A glutamate sits on a strand of the bacterial Ycf40 protein, carrying a negative charge beside a surface rich in valine and isoleucine. That surface is the site for the nanobody variants compared here.

The target sequence: MVETVRVNGEERTFAPGTTVSAMLAQLALEPRLLVIERNGDILHRQDWEQTTVAPGDRFEIVTVVGGG

The starting nanobody: DVQLVESGGGLVQPGGSLRLSCAASGFTSSIKLMGWFRQAPGKEREFIGAISTGDHTAYYAISERGRFTISRDNSKNTLYLQMNSLRPEDTAVYYCAALLRSSGLDFSPLSYDYWGQGTLVTVSS

Structure prediction before any mutation:
Amino acid sequence: MVETVRVNGEERTFAPGTTVSAMLAQLALEPRLLVIERNGDILHRQDWEQTTVAPGDRFEIVTVVGGG
Amino acid sequence: DVQLVESGGGLVQPGGSLRLSCAASGFTSSIKLMGWFRQAPGKEREFIGAISTGDHTAYYAISERGRFTISRDNSKNTLYLQMNSLRPEDTAVYYCAALLRSSGLDFSPLSYDYWGQGTLVTVSS
Repeated sequence: MVETVRVNGEERTFAPGTTVSAMLAQLALEPRLLVIERNGDILHRQDWEQTTVAPGDRFEIVTVVGGG
Repeated sequence: DVQLVESGGGLVQPGGSLRLSCAASGFTSSIKLMGWFRQAPGKEREFIGAISTGDHTAYYAISERGRFTISRDNSKNTLYLQMNSLRPEDTAVYYCAALLRSSGLDFSPLSYDYWGQGTLVTVSS
């Protein structure tokens, strides 16, 4: 069984129970400078290790670059 | 009221570069975040990136890593999108948007208060 979600408009599949932190690792994304929006709401960094992806989730993952 | 006018779209070959501009006018002092979106035919409007007017922090969708750069000039009234290594999949109408609300980040088009009319970018040989 897999969980189908959208990440930045593309479908991705993950094993059941995959946390947001594990999703980032599987996507080879360094978490230091990311902001994640889940289903229209900011998902705070403190919640990434305890939030599991669910079928139909929509994630927008963006990088932050400082001024200038 | 805020008015946004995009320019710089056009026909470009794959691998080419294009710089889009968005001139903001009117009541611009209340703008908190300016962003770029695009919409290809038959697709939803897609977030590209945004820049905060206060601290100039930029935010980029991870799908656009390294190809696109957002900047503003010192006047605070013009937003730019530098697009490099363009591919046919980048063909879309590109929109500038402004967010006036004081709270939070937002990468959804539903949260932006003002929109330009769009500028067409076509990437084709």

Every structure and every effect on binding described here is computed, and none is measured. Residues are numbered sequentially along each chain, without an antibody numbering scheme. Each step alters the parent sequence, meaning the best design so far. At first that is the starting nanobody, which has no reliable predicted placement on the target.

If Y59T is engineered into the binder's CDR2, the target is predicted to find it a looser partner. The replacement trades a large aromatic ring for a short, branched side chain. Neither version settles convincingly on the target, so contacts cannot explain the difference.

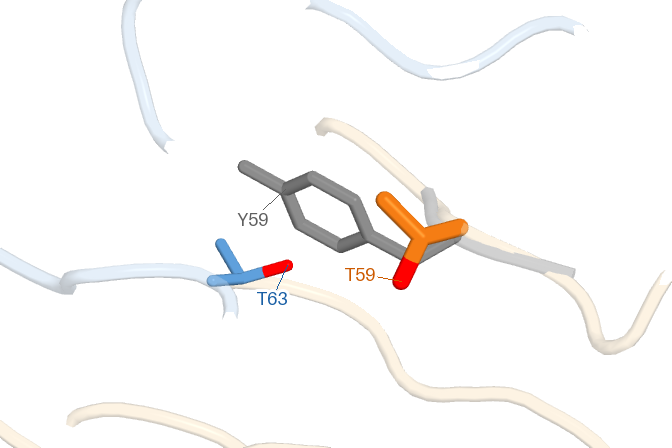
Y59T near target Thr63, with the old binder laid onto the new pose, the old side chain in gray, the new one in orange and target residues in blue. The close-ups each come from a single predicted structure, whose polar contacts are dashed; a bond that most other predictions lack is treated as absent in the text.

A58M, one position earlier, likely leaves predicted binding on par with the parent sequence. The variant does take up a defined pose, in which binder Met58 forms a backbone-to-backbone hydrogen bond with target Val65 and rests against that residue. A plausible contact is no guarantee of a better design, and Ala58 stays.

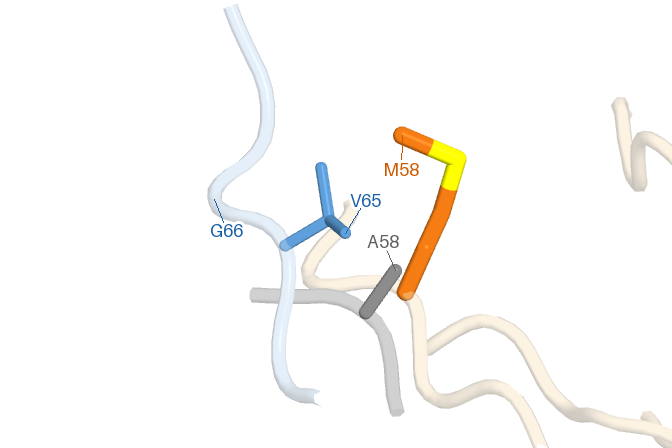
A58M with target Val65 and Gly66.

Predicted affinity for the Y59Q variant goes down. Glutamine reaches farther than threonine and can form hydrogen bonds, but it also lacks tyrosine's broad, flat face. The pose remains too uncertain to show whether that is the cause.

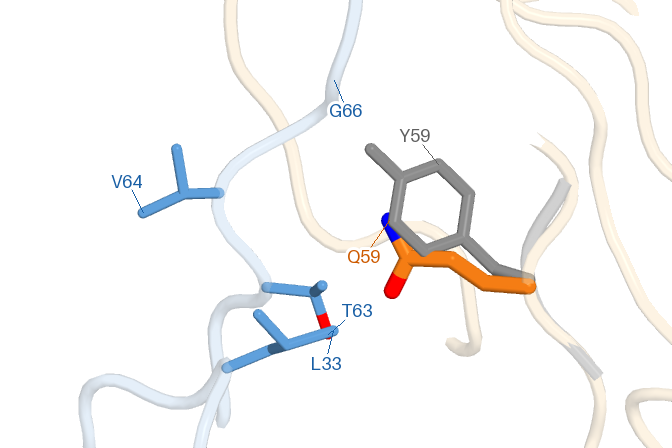
Y59Q with target Leu33, Thr63, Val64 and Gly66, the old binder laid onto the new pose.

Against the parent sequence, the variant with T57V and Y59S loses on predicted affinity. One replacement swaps a hydroxyl for a methyl group, and the other removes a ring. With two changes and no dependable pose, the loss cannot be assigned to either.

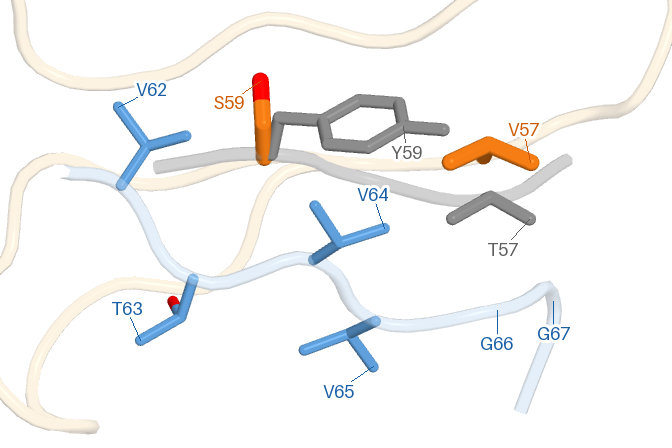
T57V and Y59S beside the target stretch from Val62 to Gly67.

The Y59A variant is expected to lose affinity for the target. Again there is no trustworthy interface to inspect. Still, polar and nonpolar substitutes have now both fallen short, which suggests that the size or aromatic character of binder Tyr59 matters.

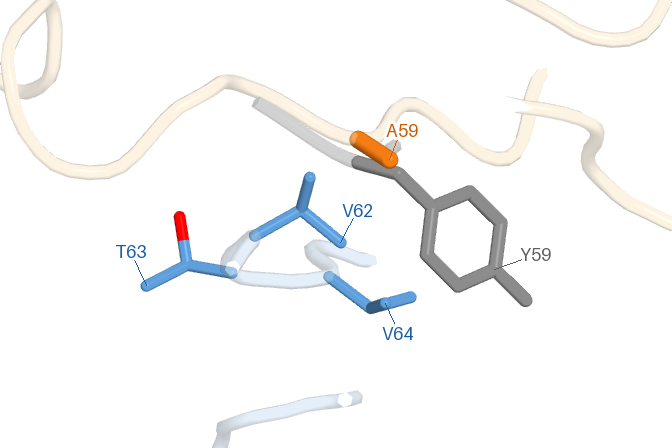
Y59A with target Val62, Thr63 and Val64.

With A58L built into the binder, the target is predicted to find it a tighter partner. Where the alanine version has no clear placement, Leu58 pairs its backbone with that of target Val65 and lies against the valine. Methionine makes the same kinds of contact, so they do not explain leucine's advantage, though its branched, less flexible side chain may fit more snugly. A58L joins the parent sequence.

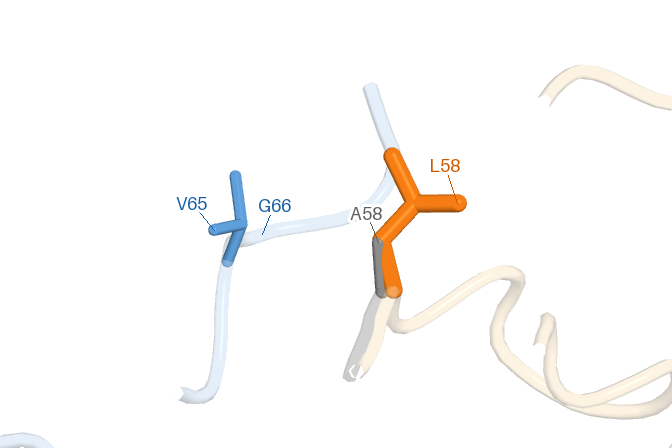
A58L with target Val65 and Gly66.

Y59V and F107R together likely make a far poorer binder than the parent sequence, according to the prediction. In the parent, Tyr59 covers target Val62 and Val64, while Phe107 in CDR3 meets target Val35 and Val62 and hydrogen bonds through its backbone to target Glu37. The variant has no credible pose. Taking two rings off a valine patch and offering it a charge is a plausible cause, though this step cannot divide the blame.

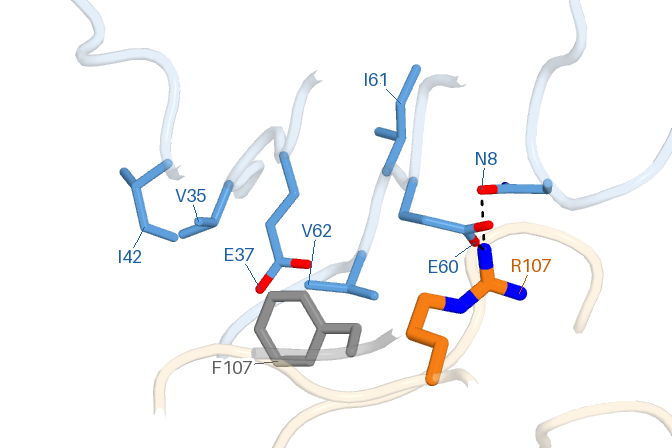
F107R with target residues including Val35, Glu37, Glu60 and Val62.

Predicted affinity for the G104R variant stays about the same. Binder Gly104 has no lasting contact with the target, whereas Arg104 forms a salt bridge with target Asp41. Meanwhile, the backbone hydrogen bond from binder Ser108 to target Glu37 disappears. The gain and the loss may cancel, and the replacement is not kept.

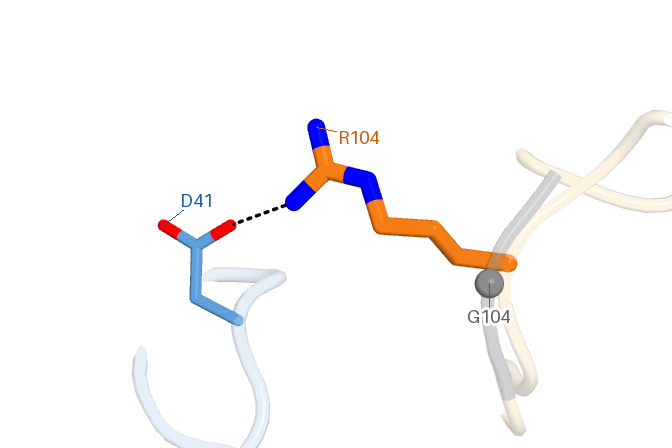
G104R with target Asp41.

Compared with the parent sequence, the variant carrying L105K and F107L loses on modelled affinity. Binder Leu105 grazes target Val35, Glu37 and Ile42, but lysine finds no steady partner. Leu107 only brushes target Ile42, giving up phenylalanine's valine contacts and backbone hydrogen bond.

The rest of the interface shifts too. Binder Ile62 and Leu110 pick up target Asn8 and Glu37, respectively, binder Ser108 trades its backbone bond to Glu37 for another hydrogen bond, and binder Asp106 no longer sits near that glutamate. These adjustments apparently fail to repay the lost packing.

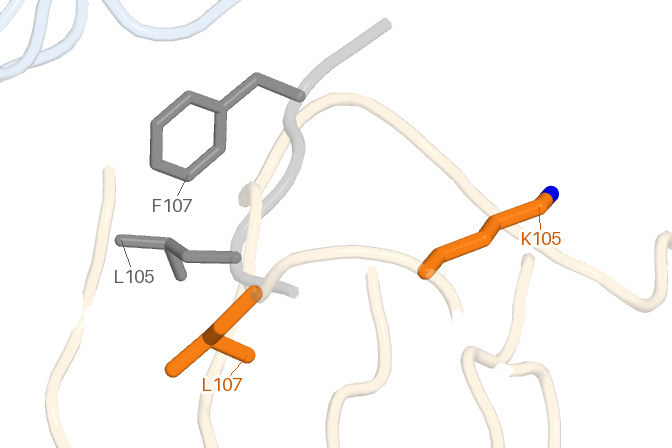
L105K and F107L, with the old binder laid onto the new pose and no target residue near enough to draw.

The L58Y variant is expected to lose a great deal of affinity. Leucine's backbone bond and packing with target Val65 give way to a complex with no reliable arrangement. A bulky ring with a polar tip may suit this small hydrophobic contact poorly.

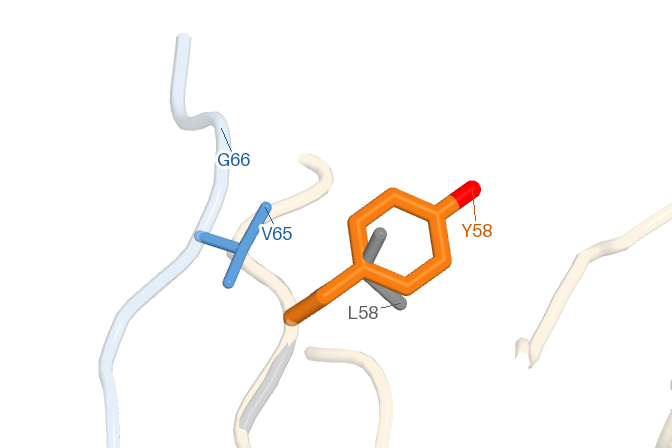
L58Y with target Val65 and Gly66.

If L99T goes into the binder, the target is predicted to find it a looser partner. Binder Leu99 makes no consistent contact with the target, yet the pose becomes uncertain with threonine. Leucine might support the shape of CDR3 from within, but the interface contacts offer no explanation.

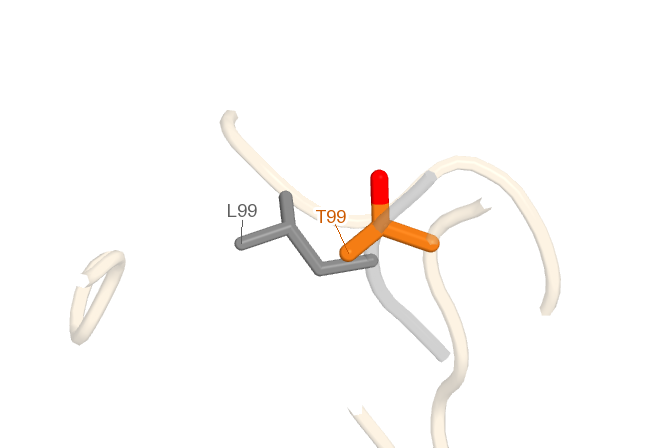
L99T, with no target residue close enough to show.

T57Q with D106I likely gives a much poorer binder than the parent sequence, as modelled. Binder Thr57 lightly touches target Val64, Val65 and Gly67, while binder Asp106 lies close to the like charge of target Glu37. Isoleucine removes that charge, yet the variant cannot be placed with confidence. The longer glutamine, the bulky isoleucine or both could be responsible.

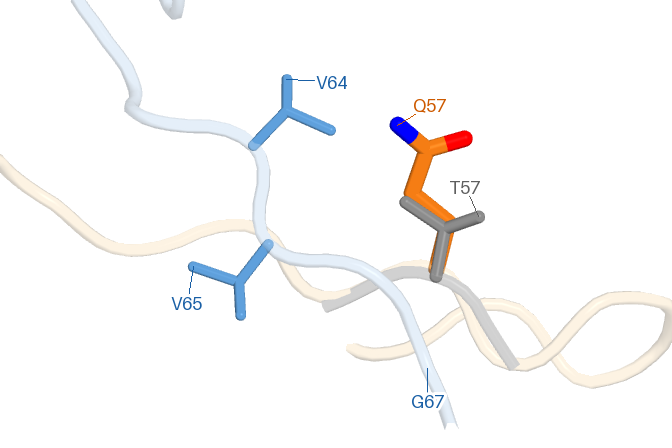
T57Q with target Val64, Val65 and Gly67, the variant laid onto the earlier design's pose.

Predicted affinity for the D106G variant goes up sharply. In place of a carboxylate near target Glu37, the binder now has a glycine that just skims it, and binder Ser108 gains a further hydrogen bond to the glutamate. Relief of charge repulsion is the likely reason. The previous step also removes the charge, so either glycine's small size and flexibility matter as well, or T57Q masks the benefit there. D106G is carried forward alongside A58L.

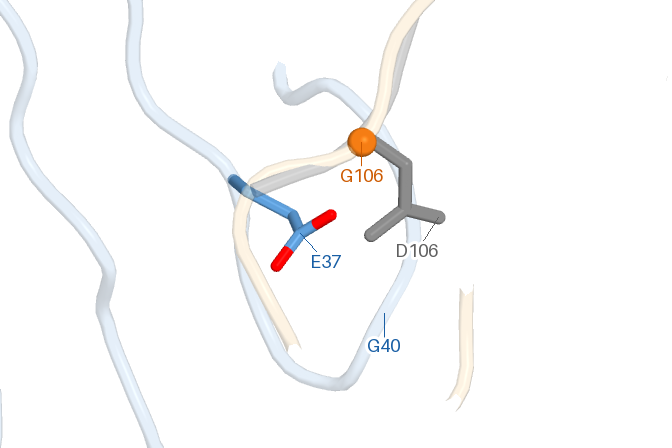
D106G with target Glu37 and Gly40.

Against this updated parent sequence, the L58F variant loses on predicted affinity. Binder Phe58 retains the backbone hydrogen bond with target Val65 but loses leucine's packing against it. Both aromatic replacements here do worse than leucine, which suggests that shape counts as well as hydrophobicity.

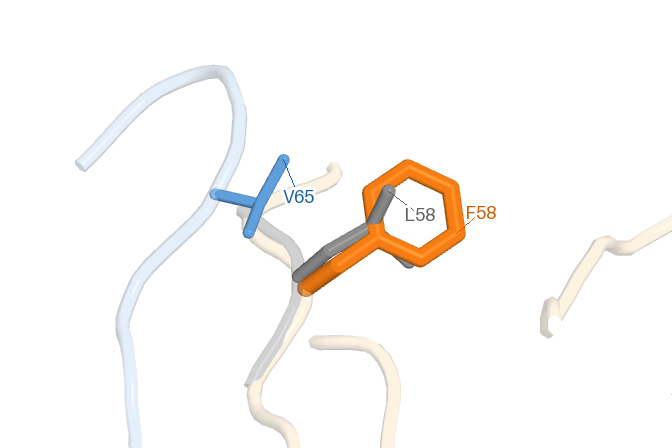
L58F with target Val65.

The S52N variant is expected to keep roughly the affinity of the parent sequence. Neither serine nor asparagine at this CDR2 position engages the target in a sustained way. Binder Phe107 stops leaning on target Glu37, with little apparent cost, and Ser52 stays.

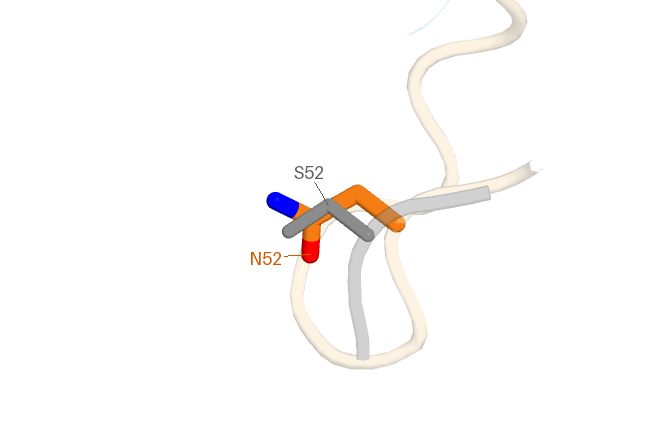
S52N, with no target residue within drawing range.

If F107N is engineered into the binder, the target is predicted to find it a far looser partner. Phe107 spans target Val35, Glu37, Glu60 and Val62. Asparagine keeps only the last two of these and hydrogen bonds to target Asn8 and Glu60, while binder Leu105 settles against target Val35, Glu37 and Glu60.

The losses extend across the interface. Binder Glu44 loses its salt bridge with target Arg58, binder Ile62 loses its backbone pairing with target Ile61, and binder positions 107 and 108 lose their backbone bonds to Glu37. The ring seems to hold the wider arrangement in place, which fits the poor showing of the arginine and leucine variants too.

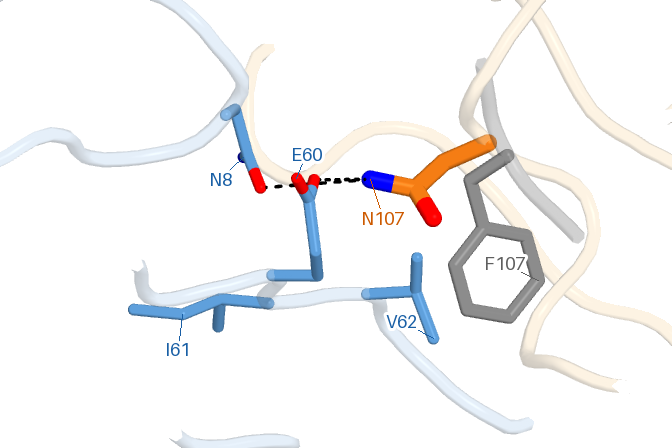
F107N with target Asn8, Glu60, Ile61 and Val62, the old binder laid onto the new pose.

L110Q with S111R likely makes a better binder than the parent sequence, by prediction. Binder position 110 has no steady target contact before or after. Ser111 only grazes target Glu37 and Gly40, whereas Arg111 forms a salt bridge with Glu37, lies against Gly40 and hydrogen bonds to its backbone. Binder Phe107 gives up its packing against Glu37. The arginine is the more obvious explanation, but no variant separates the two replacements, and both are kept.

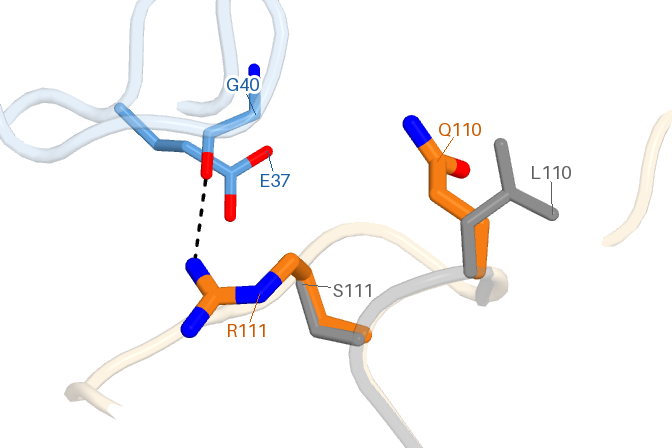
L110Q and S111R with target Glu37 and Gly40.

The best design overall combines A58L, D106G, L110Q and S111R. It ranks far above the starting nanobody and has a confidently predicted interface.

Its sequence: DVQLVESGGGLVQPGGSLRLSCAASGFTSSIKLMGWFRQAPGKEREFIGAISTGDHTLYYAISERGRFTISRDNSKNTLYLQMNSLRPEDTAVYYCAALLRSSGLGFSPQRYDYWGQGTLVTVSS

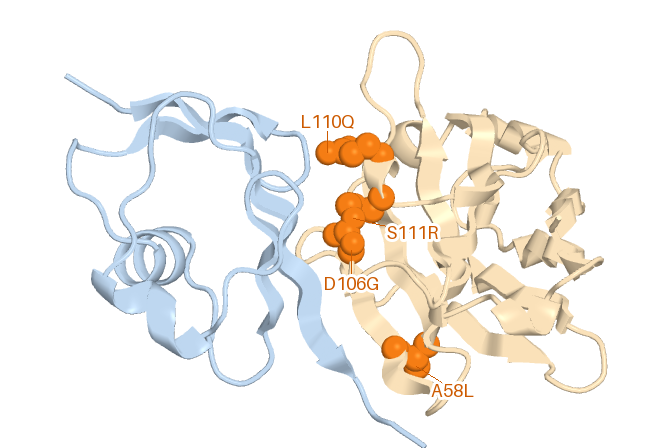
The whole final complex, with the target in pale blue, the binder in pale orange and the side chains that differ from the start as orange spheres.

For this target, the predictions favor a binder that pairs with exposed backbone and covers the neighboring valines. Binder Asp55, Leu58, Tyr60 and Ile62 form backbone hydrogen bonds with target Gly68, Val65, Thr63 and Ile61, respectively. Leucine is the best of the side chains tried at binder position 58, while the aromatic Tyr59 and Phe107 cover target Val35, Val62 and Val64 between them. Binder Phe47 and Leu105 add packing on target Val62 and Ile42, and binder Glu44 contributes a salt bridge to target Arg58.

Around target Glu37, the predictions favor a tiny, neutral residue at binder position 106, a hydrogen bond donor at 108 and probably a long, positive side chain at 111. They argue against an acid at 106, an aromatic ring at 58, removal of the rings at 59 or 107, and threonine in place of Leu99, even though that leucine makes no steady contact with the target.